An antibody against this Asn/Gln amidotransferase domain-containing protein from Sterolibacteriaceae faces a mixed chemical problem. The site combines helices rich in methionine and other nonpolar residues with loops that present charges and backbone polar groups. A binder must cover the oily surface without depriving those polar groups of hydrogen-bond partners.

The target sequence is: MAYSIDSKVGELLDNAAPRAVIDNLMPELATNPQIGMARGMSLKMIAGFSGGKITKEMLAAVNDELQKL

The starting antibody Fv is: VH: EVKLVESGEGLVKPGGSLKLSCAASGFIKNYLAASWVRQTPEKRLDWVAYIFQLFNVIYYADTVKGRFTISRDNARNTLYLQMSSLKSEDTAMYYCTRIQLLKDGGYIDVWGTGTTVTVSS VL: DIVMTQSQKFMSTSVGDRVSVTCKASQNINNNLAWYQQKSGQSPKVVIYSASNRYSGVPDRFTGSGSGTDFTLTISNVQSEDLAEYFCHQSNPSRFTFGGGTKLEIK

Backbone model:
Amino acid sequence: MAYSIDSKVGELLDNAAPRAVIDNLMPELATNPQIGMARGMSLKMIAGFSGGKITKEMLAAVNDELQKL
Amino acid sequence: EVKLVESGEGLVKPGGSLKLSCAASGFIKNYLAASWVRQTPEKRLDWVAYIFQLFNVIYYADTVKGRFTISRDNARNTLYLQMSSLKSEDTAMYYCTRIQLLKDGGYIDVWGTGTTVTVSS
Amino acid sequence: DIVMTQSQKFMSTSVGDRVSVTCKASQNINNNLAWYQQKSGQSPKVVIYSASNRYSGVPDRFTGSGSGTDFTLTISNVQSEDLAEYFCHQSNPSRFTFGGGTKLEIK
């Protein structure tokens, strides 16, 4: 299975390997009590609405780890 | 069906304060973004404030920044607009809105019924 | 801010006609453009989003077109219930701006 920052957050959180990447690199997102409402959004999309809290550098780091899976 | 109902209408003098509330009912899935939009007596639509609740990201129109505060009570499913230092140009019908998010923006898929704020001496 | 310009303040038409409402953005907004209809005494409601997608329940006589800076809402086979004011809107990003509105009158 191929994962990237274009994957839906629900998919990333529901599978152990990508979930571990998110838990490690974006713990604030992984523990957000409202993340369930964003399950249909991609990580890239969420970053666009984050007001800069998710940076391009953070996205690149996550994408690199997701692609190793 | 989502329904938005504003309250808090009022007639206030310049410099006064008023708090608007917006109660949401019905199914609120995907209610991550909301805004206040006002319609002036000339029928112009002016955006006022925006909230994306996942990270509590808030933006204000320059004309209201520092005077208005948007907030949200998720337990009560209620959006607020605290207005202070009111000016005559703040006179308008105020709508709360639900925003359907898209890849790089969004659109307003639900408008409230509106509540009137009149600022005059 | 991105200025949205609707140069036509009023348009008059007849039932069965075709009418086009235009909207120009001061800079490229790709397809991040919505159209709202507001009938007298009512709240606005969305008819078109992403420049060309009809919102659920909107008749197919409403067509949105354009991208970048120039956008058009076309109403074919105009009906009496289409009497309303029409506003364009962009949200790029999270700073909403609206056109000044176009009031459609049906004879």
């Amino acid at each position: 299975m191929a994962y990237s920052i274009d994957s839906k957050v629900g998919e990333l959180l529901d599978n152990a390997a990508p979930r571990a990447v998110i838990d490690n690199l974006m713990p604030e997102l992984a523990t957000n009590p409202q993340i369930g409402m964003a399950r249909g959004m991609s990580l890239k999309m969420i970053a666009g609405f984050s007001g800069g809290k998710i940076t391009k550098e953070m996205l690149a780091a996550v994408n690199d780890e997701l692609q190793k899976l | 069906e989502v329904k938005l109902v504003e309250s808090g209408e009022g007639l206030v003098k310049p410099g006064g304060s008023l708090k608007l509330s917006c109660a949401a009912s019905g199914f609120i899935k995907n209610y991550l973004a909301a805004s206040w939009v006002r319609q002036t007596p000339e029928k112009r639509l002016d955006w006022v404030a925006y909230i994306f609740q996942l990270f509590n990201v808030i933006y204000y129109a320059d004309t209201v920044k520092g005077r208005f505060t948007i907030s949200r009570d998720n337990a009560r499913n209620t959006l607020y607009l605290q207005m202070s230092s009111l000016k005559s140009e703040d006179t308008a019908m105020y709508y709360c809105t639900r925003i359907q998010l898209l890849k790089d923006g969004g659109y307003i898929d639900v408008w409230g019924t509106g509540t009137t704020v009149t600022v005059s001496s | 801010d991105i200025v949205m310009t609707q140069s036509q303040k009023f348009m008059s038409t007849s039932v069965g006609d075709r009418v086009s409402v235009t909207c120009k953005a001061s800079q490229n907004i790709n397809n991040n453009l919505a159209w709202y209809q507001q009938k007298s005494g009512q709240s606005p409601k969305v008819v078109i989003y992403s420049a060309s997608n009809r919102y659920s329940g909107v008749p197919d006589r409403f067509t949105g077109s354009g991208s970048g800076t120039d956008f058009t809402l076309t109403i074919s086979n105009v009906q009496s219930e289409d009497l309303a004011e029409y506003f364009c809107h962009q949200s790029n990003p999270s700073r909403f701006t609206f056109g000044g509105g176009t009031k459609l009158e049906i004879k």

All structures and effects here are computed predictions for the interface, not measurements. Numbering is sequential along each chain; antibody residues are marked VH or VL, and unmarked residues belong to the target. Each mutant is built from and compared with the reference, the best design so far.

## VH Leu101 to Phe

Introducing Leu101 to Phe into CDR-H3 increases predicted affinity. The leucine rests on Met41 and Phe49; the ring keeps both and reaches Met45. A broad aromatic face probably suits these polarizable methionines and the neighboring ring.

Elsewhere, VH Tyr50 meets Phe49, while VH Tyr59 and VH Lys103 hydrogen-bond to the backbones of Gly51 and Asp6, respectively. VH Phe55 gives up its Ile54 contact and a backbone hydrogen bond to Lys53. This mutant becomes the reference.

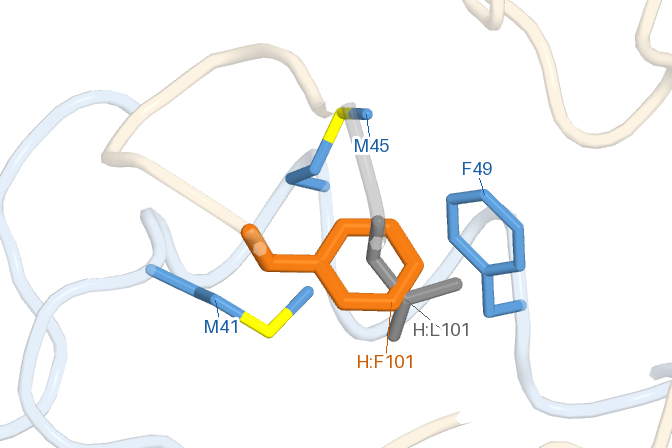
VH Leu101 to Phe beside Met41, Met45 and Phe49, with the old side chain gray, the new one orange and target residues blue. Each close-up shows one of several predicted models, with close polar atoms joined by dashes; some don't hold up in repeat predictions, and the text doesn't count them.

## VH Gly106 to Ala

The Gly106 to Ala mutant, also in CDR-H3, gains predicted affinity. Glycine makes no persistent contact, whereas alanine grazes Met45, and VH Phe55 recovers Ile54. A small side chain may fill spare space or steady the loop. The mutation is carried forward.

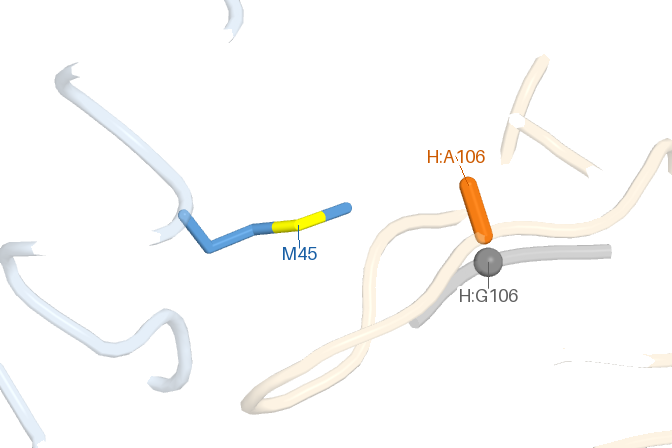
VH Gly106 to Ala near Met45.

## VH Phe55 to Asn

Predicted affinity following Phe55 to Asn in CDR-H2 turns out lower. The ring lies against Ile46, Ser50, Lys53 and Ile54; asparagine makes only a backbone hydrogen bond to Lys53, which VH Val57 now also touches. A short polar amide apparently cannot replace that nonpolar coverage, and the reference stands.

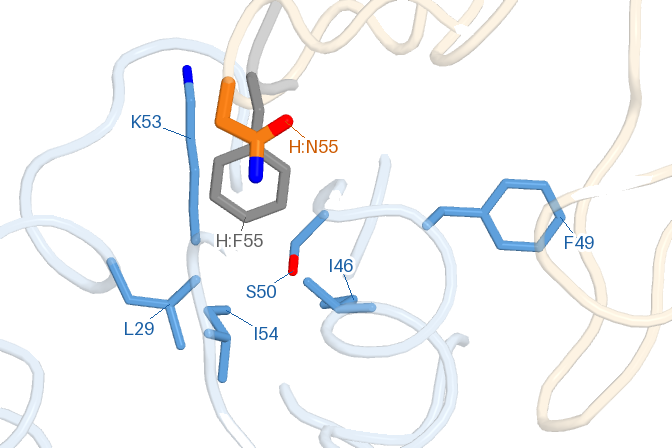
VH Phe55 to Asn among Leu29, Ile46, Phe49, Ser50, Lys53 and Ile54.

## VH positions 31, 52, 101 and 102

This mutant combines VH Tyr31 to Gln, Phe52 to Met, Phe101 to Val and Leu102 to Arg, spanning all three heavy-chain CDRs. Its modelled binding is far inferior to the reference.

No reliable binding geometry emerges. In the reference, both phenylalanines lie on Met41 and Phe49, VH Tyr31 brushes Met37, and VH Leu102 skims Gly40, Met41 and Met45. Removing rings while adding charge beside this oily patch is plausibly costly, but no single mutation can be blamed.

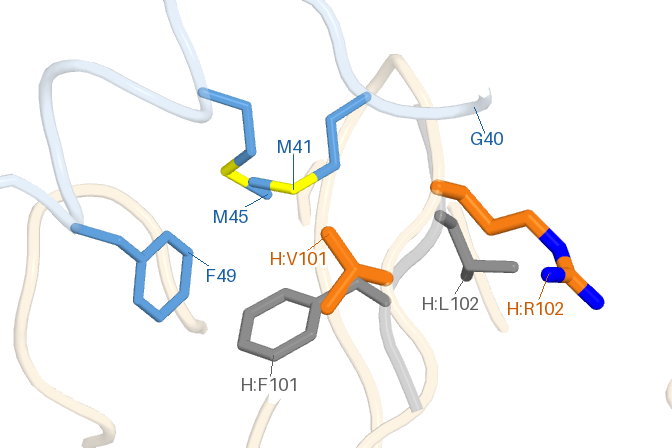
VH Phe101 to Val and Leu102 to Arg with Gly40, Met41, Met45 and Phe49.

## VH positions 52, 55, 103 and 105

Together, VH Phe52 to Leu and Phe55 to Tyr in CDR-H2, with Lys103 to Gly and Gly105 to Tyr in CDR-H3, greatly weaken predicted binding.

VH Leu52 keeps Phe49 but loses Met41, and VH Tyr55 trades Ile46 for Leu29. VH Gly103 preserves backbone hydrogen bonds with Gly40 and Ser42, but lacks the lysine's bond to Asp6 and its packing on Lys8 and Ser42. VH Tyr105, despite its bulk, still only grazes Met45. The losses may add up, and the set is discarded.

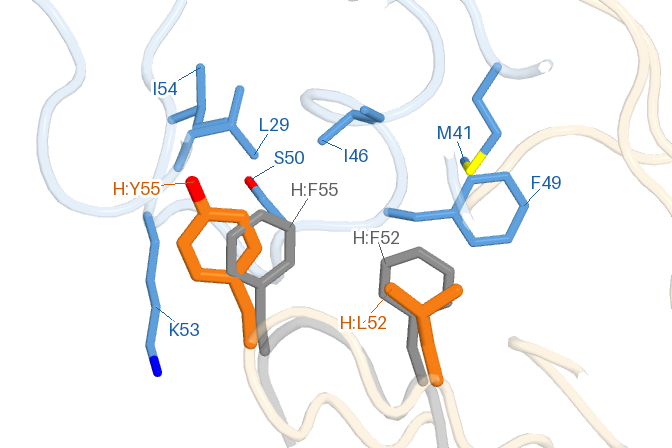
VH Phe55 to Tyr and Phe52 to Leu with Leu29, Met41, Ile46, Phe49, Ser50, Lys53 and Ile54.

## VH Ala106 to Ser

Introducing Ala106 to Ser leaves predicted affinity essentially unchanged. Serine brushes Phe49 as well as Met45, and this light contact seems to tolerate a small hydroxyl. Alanine stays.

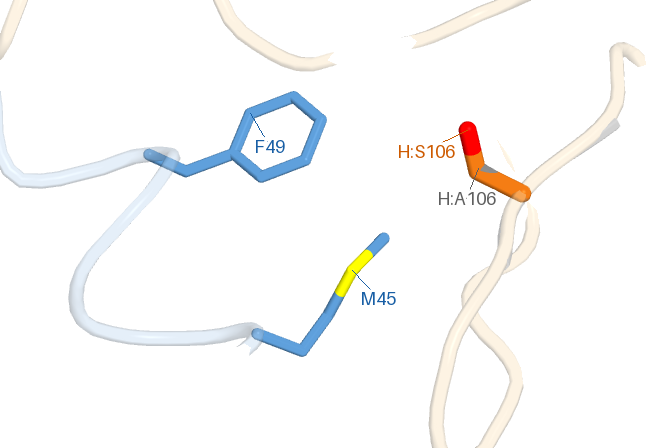
VH Ala106 to Ser beside Met45 and Phe49.

## VH Ala106 to Ile

The Ala106 to Ile mutant loses predicted affinity. Isoleucine packs properly against Met45 and Phe49, and VH Tyr59 gains a hydrogen bond to the Phe49 backbone. However, VH Lys103 loses its packing and backbone hydrogen bonds with Ser42. The branched side chain probably displaces the loop, so a local gain carries a larger cost nearby. Alanine is retained.

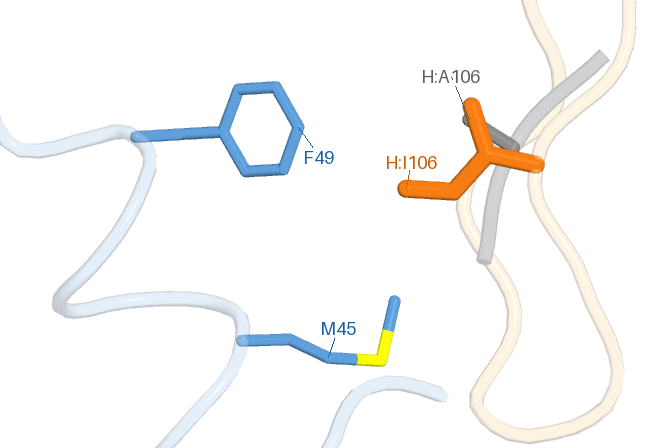
VH Ala106 to Ile beside Met45 and Phe49.

## VH positions 53, 58 and 100, and VL position 94

Following VH Gln53 to Ala and Ile58 to Lys in CDR-H2, VH Gln100 to His in CDR-H3, and VL Ser94 to Gly in CDR-L3, predicted affinity turns out higher.

VH Ala53 only brushes Gln34 and Met37, where glutamine packed against Gln34. VL Gly94 newly grazes Gly48 and Phe49. VH positions 58 and 100 make no lasting contact before or after, and VH Lys103 loses its backbone bond with Gly40. These contacts do not explain the gain, nor can one mutation be credited. All four enter the reference.

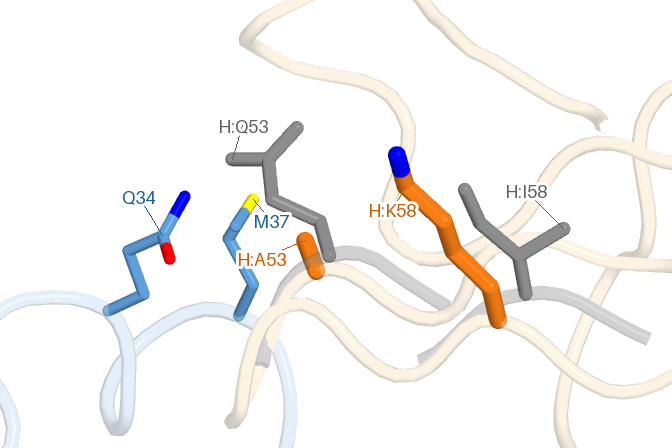
VH Gln53 to Ala and Ile58 to Lys, shown with Gln34 and Met37.

## VH positions 55 and 101, and VL positions 93 and 94

A mutant carrying VH Phe55 to Met and Phe101 to Met, with VL Pro93 to Trp and Gly94 to Thr, is computed to bind far worse than the reference.

VH Met55 keeps Lys53 and Ile54 and adds a backbone bond to Lys53, but loses Leu29 and Ser50. VH Met101 misses Met45. In CDR-L3, VL Pro93 covers Met45, Gly48 and Phe49, whereas tryptophan retains only Gly48; VL Thr94 also loses Phe49. Hydrophobicity seems insufficient without matching shape, and none of these mutations is kept.

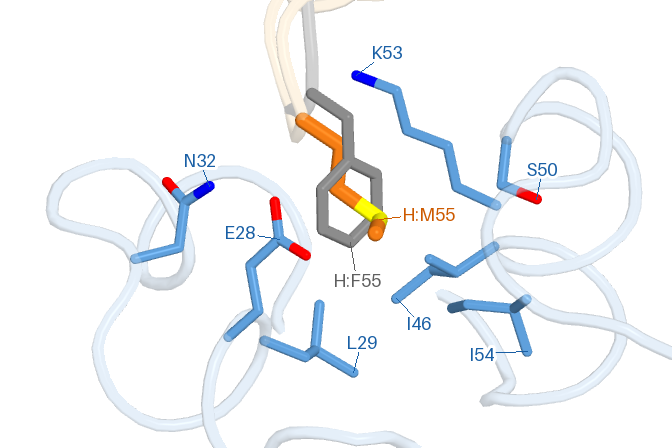
VH Phe55 to Met with Glu28, Leu29, Asn32, Ile46, Ser50, Lys53 and Ile54.

## VL Phe96 to Trp

Phe96 to Trp in CDR-L3 leaves predicted binding about as it is. Either ring packs against Phe49. VH Phe101 and VL Pro93 lose Met45, while VH Asp104 is no longer close to the like-charged Asp6, changes that may offset each other. Phenylalanine stays.

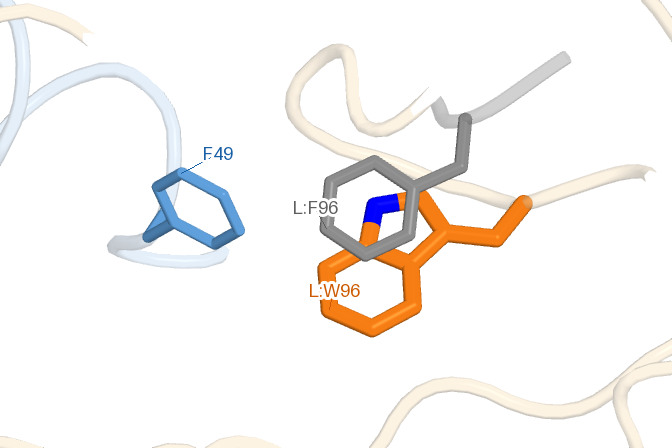
VL Phe96 to Trp beside Phe49.

## VH Asn30 to Ser

Introducing Asn30 to Ser into CDR-H1 makes little difference to predicted affinity. Both small polar residues merely graze Met37, as suits a peripheral position. The reference is unchanged.

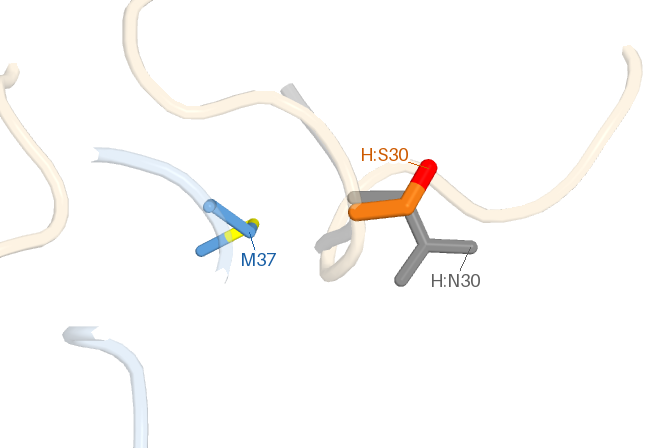
VH Asn30 to Ser near Met37.

## VH Phe101 to Tyr

The Phe101 to Tyr mutant suffers a large loss of predicted affinity. It contacts the same Met41, Met45 and Phe49, so the contacts alone give no explanation. The added hydroxyl may be crowded, or shed water without finding a hydrogen-bond partner. Phenylalanine remains.

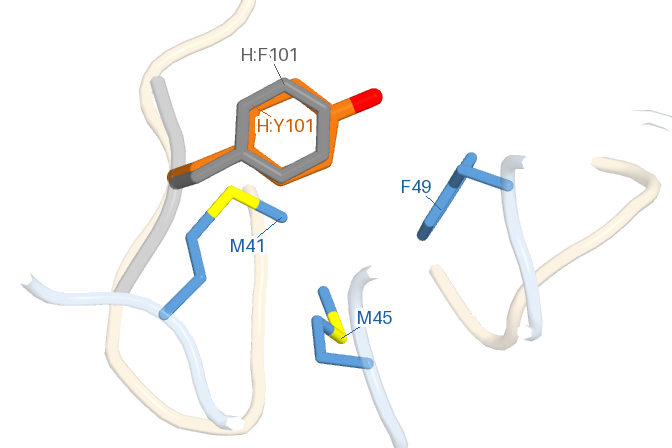
VH Phe101 to Tyr among Met41, Met45 and Phe49.

## VH positions 50, 54 and 55, and VL position 94

After VH Tyr50 to Leu, Leu54 to Ala and Phe55 to His, together with VL Gly94 to Ala, predicted affinity is far lower.

The mutant cannot be placed confidently on the target. In the reference, VH Tyr50 and VL Gly94 adjoin Phe49, while VH Leu54 packs against Asn32, Gln34, Ile35 and Ile46 and makes a backbone hydrogen bond to Asn32. Shrinking it while making VH position 55 more polar may undermine CDR-H2, though the effects cannot be separated. The set is dropped.

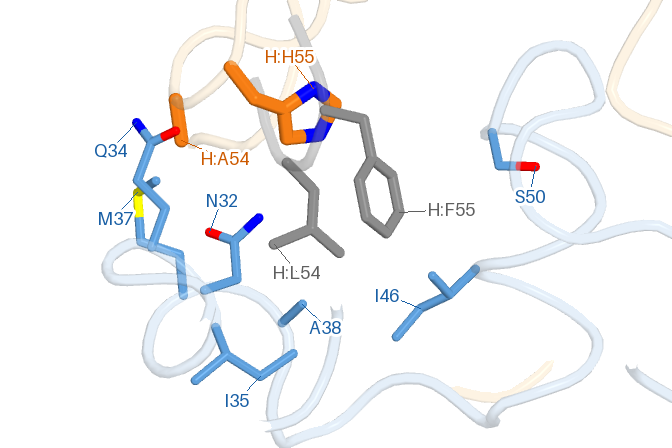
VH Phe55 to His and Leu54 to Ala, laid onto the reference pose with Asn32, Gln34, Ile35, Met37, Ala38, Ile46 and Ser50.

## VH Lys29 to Ser

Set against the reference, the CDR-H1 mutant Lys29 to Ser is practically indistinguishable in modelled binding. Both residues skim Gln34 and Met37, so the charge seems dispensable. VH Phe101 loses Met45 without evident penalty, a caution against resting an explanation on one contact. Lysine stays.

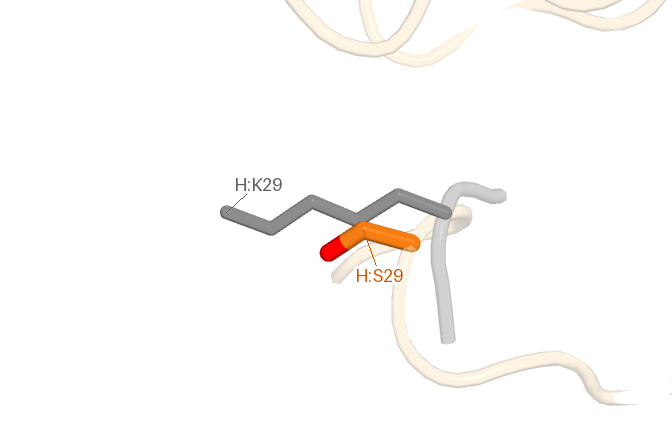
VH Lys29 to Ser, with no target residue close enough to be drawn.

## VH Leu32 to His

Leu32 to His in CDR-H1 weakens predicted binding. Leucine covers Met37 and Ala38, but histidine keeps only Met37, although VH Tyr59 gains a hydrogen bond to the Gly51 backbone. A flat polar ring probably fits this nonpolar helical surface less well, and leucine is kept.

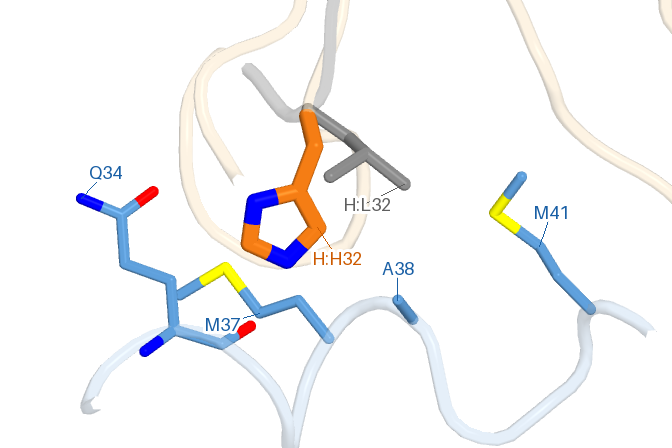
VH Leu32 to His with Gln34, Met37, Ala38 and Met41.

## VH Phe101 to Val

Introducing Phe101 to Val on its own decreases predicted affinity. Valine reaches Met41 and Phe49 but not Met45, while VH Ala106 now packs against Phe49. Like leucine, valine probably fills this space less completely than the ring, which is retained.

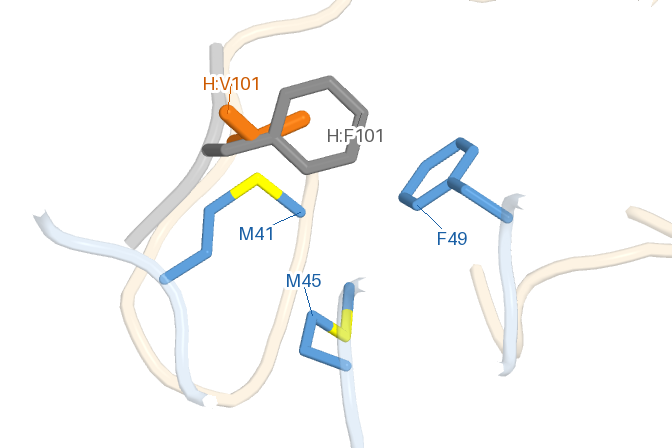
VH Phe101 to Val among Met41, Met45 and Phe49.

## VH positions 50, 52 and 104, and VL position 94

The mutant with VH Tyr50 to Phe, Phe52 to Trp and Asp104 to Val, plus VL Gly94 to Thr, loses much predicted affinity.

VH Phe50 keeps Phe49, VH Trp52 extends to Ile46 and Ser50, and VH Tyr59 bonds to the Phe49 and Gly51 backbones. Yet VH Leu54 loses Ile46 and VH Val57 loses Ser50, suggesting that the indole displaces its neighbors. VH Val104 removes the like charge near Asp6 but sacrifices a hydrogen bond to Ser42. VH Lys103 also loses Asp6, and VL Thr94 loses Phe49. The cause is not isolated, and the reference stands.

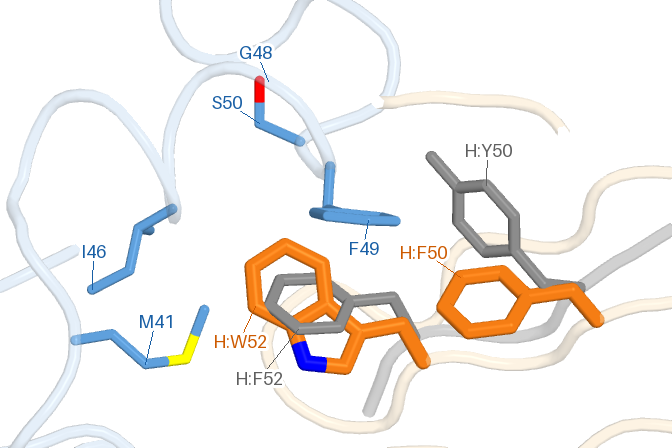
VH Phe52 to Trp and Tyr50 to Phe with Met41, Ile46, Gly48, Phe49 and Ser50.

## What the target asks of a binder

The best design carries VH Gln53 to Ala, Ile58 to Lys, Gln100 to His, Leu101 to Phe and Gly106 to Ala, plus VL Ser94 to Gly. It is predicted to bind far better than the starting antibody, with a confidently modelled interface.

Its sequence is: VH: EVKLVESGEGLVKPGGSLKLSCAASGFIKNYLAASWVRQTPEKRLDWVAYIFALFNVKYYADTVKGRFTISRDNARNTLYLQMSSLKSEDTAMYYCTRIHFLKDGAYIDVWGTGTTVTVSS VL: DIVMTQSQKFMSTSVGDRVSVTCKASQNINNNLAWYQQKSGQSPKVVIYSASNRYSGVPDRFTGSGSGTDFTLTISNVQSEDLAEYFCHQSNPGRFTFGGGTKLEIK

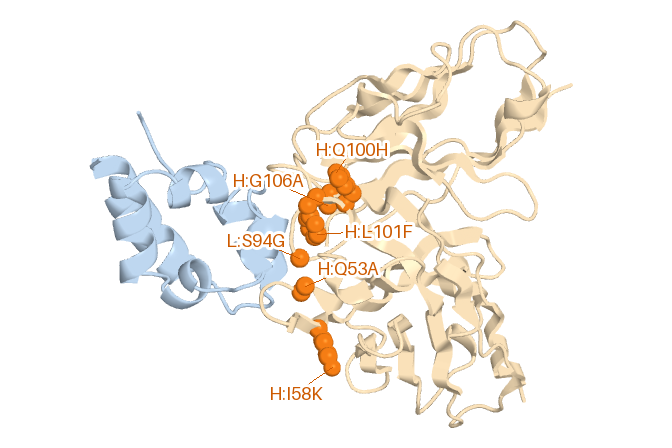
The final complex, with the target pale blue, the binder pale orange and side chains that differ from the start as orange spheres.

The predictions favor closely fitted nonpolar side chains around Met41, Met45 and Phe49. Phenylalanine is the best residue tried at VH 101, supported by VH Tyr50, VH Phe52, VL Pro93 and an aromatic ring at VL 96. Alongside, they favor phenylalanine at VH 55 against Leu29, Lys53 and Ile54, and leucine at VH 32 against Met37 and Ala38. VH Leu54 and VH Val57 complete the packing, while VH Lys103 and VH Asp104 hydrogen-bond to the target loops, though none of these four is tested alone.

VH 106 is best kept small, as alanine or serine, and the peripheral VH 29 and 30 accept serine. The changes to avoid are added polarity at VH 32, 55 or 101, a smaller side chain at VH 101, and bulk that gains packing at the expense of neighboring contacts.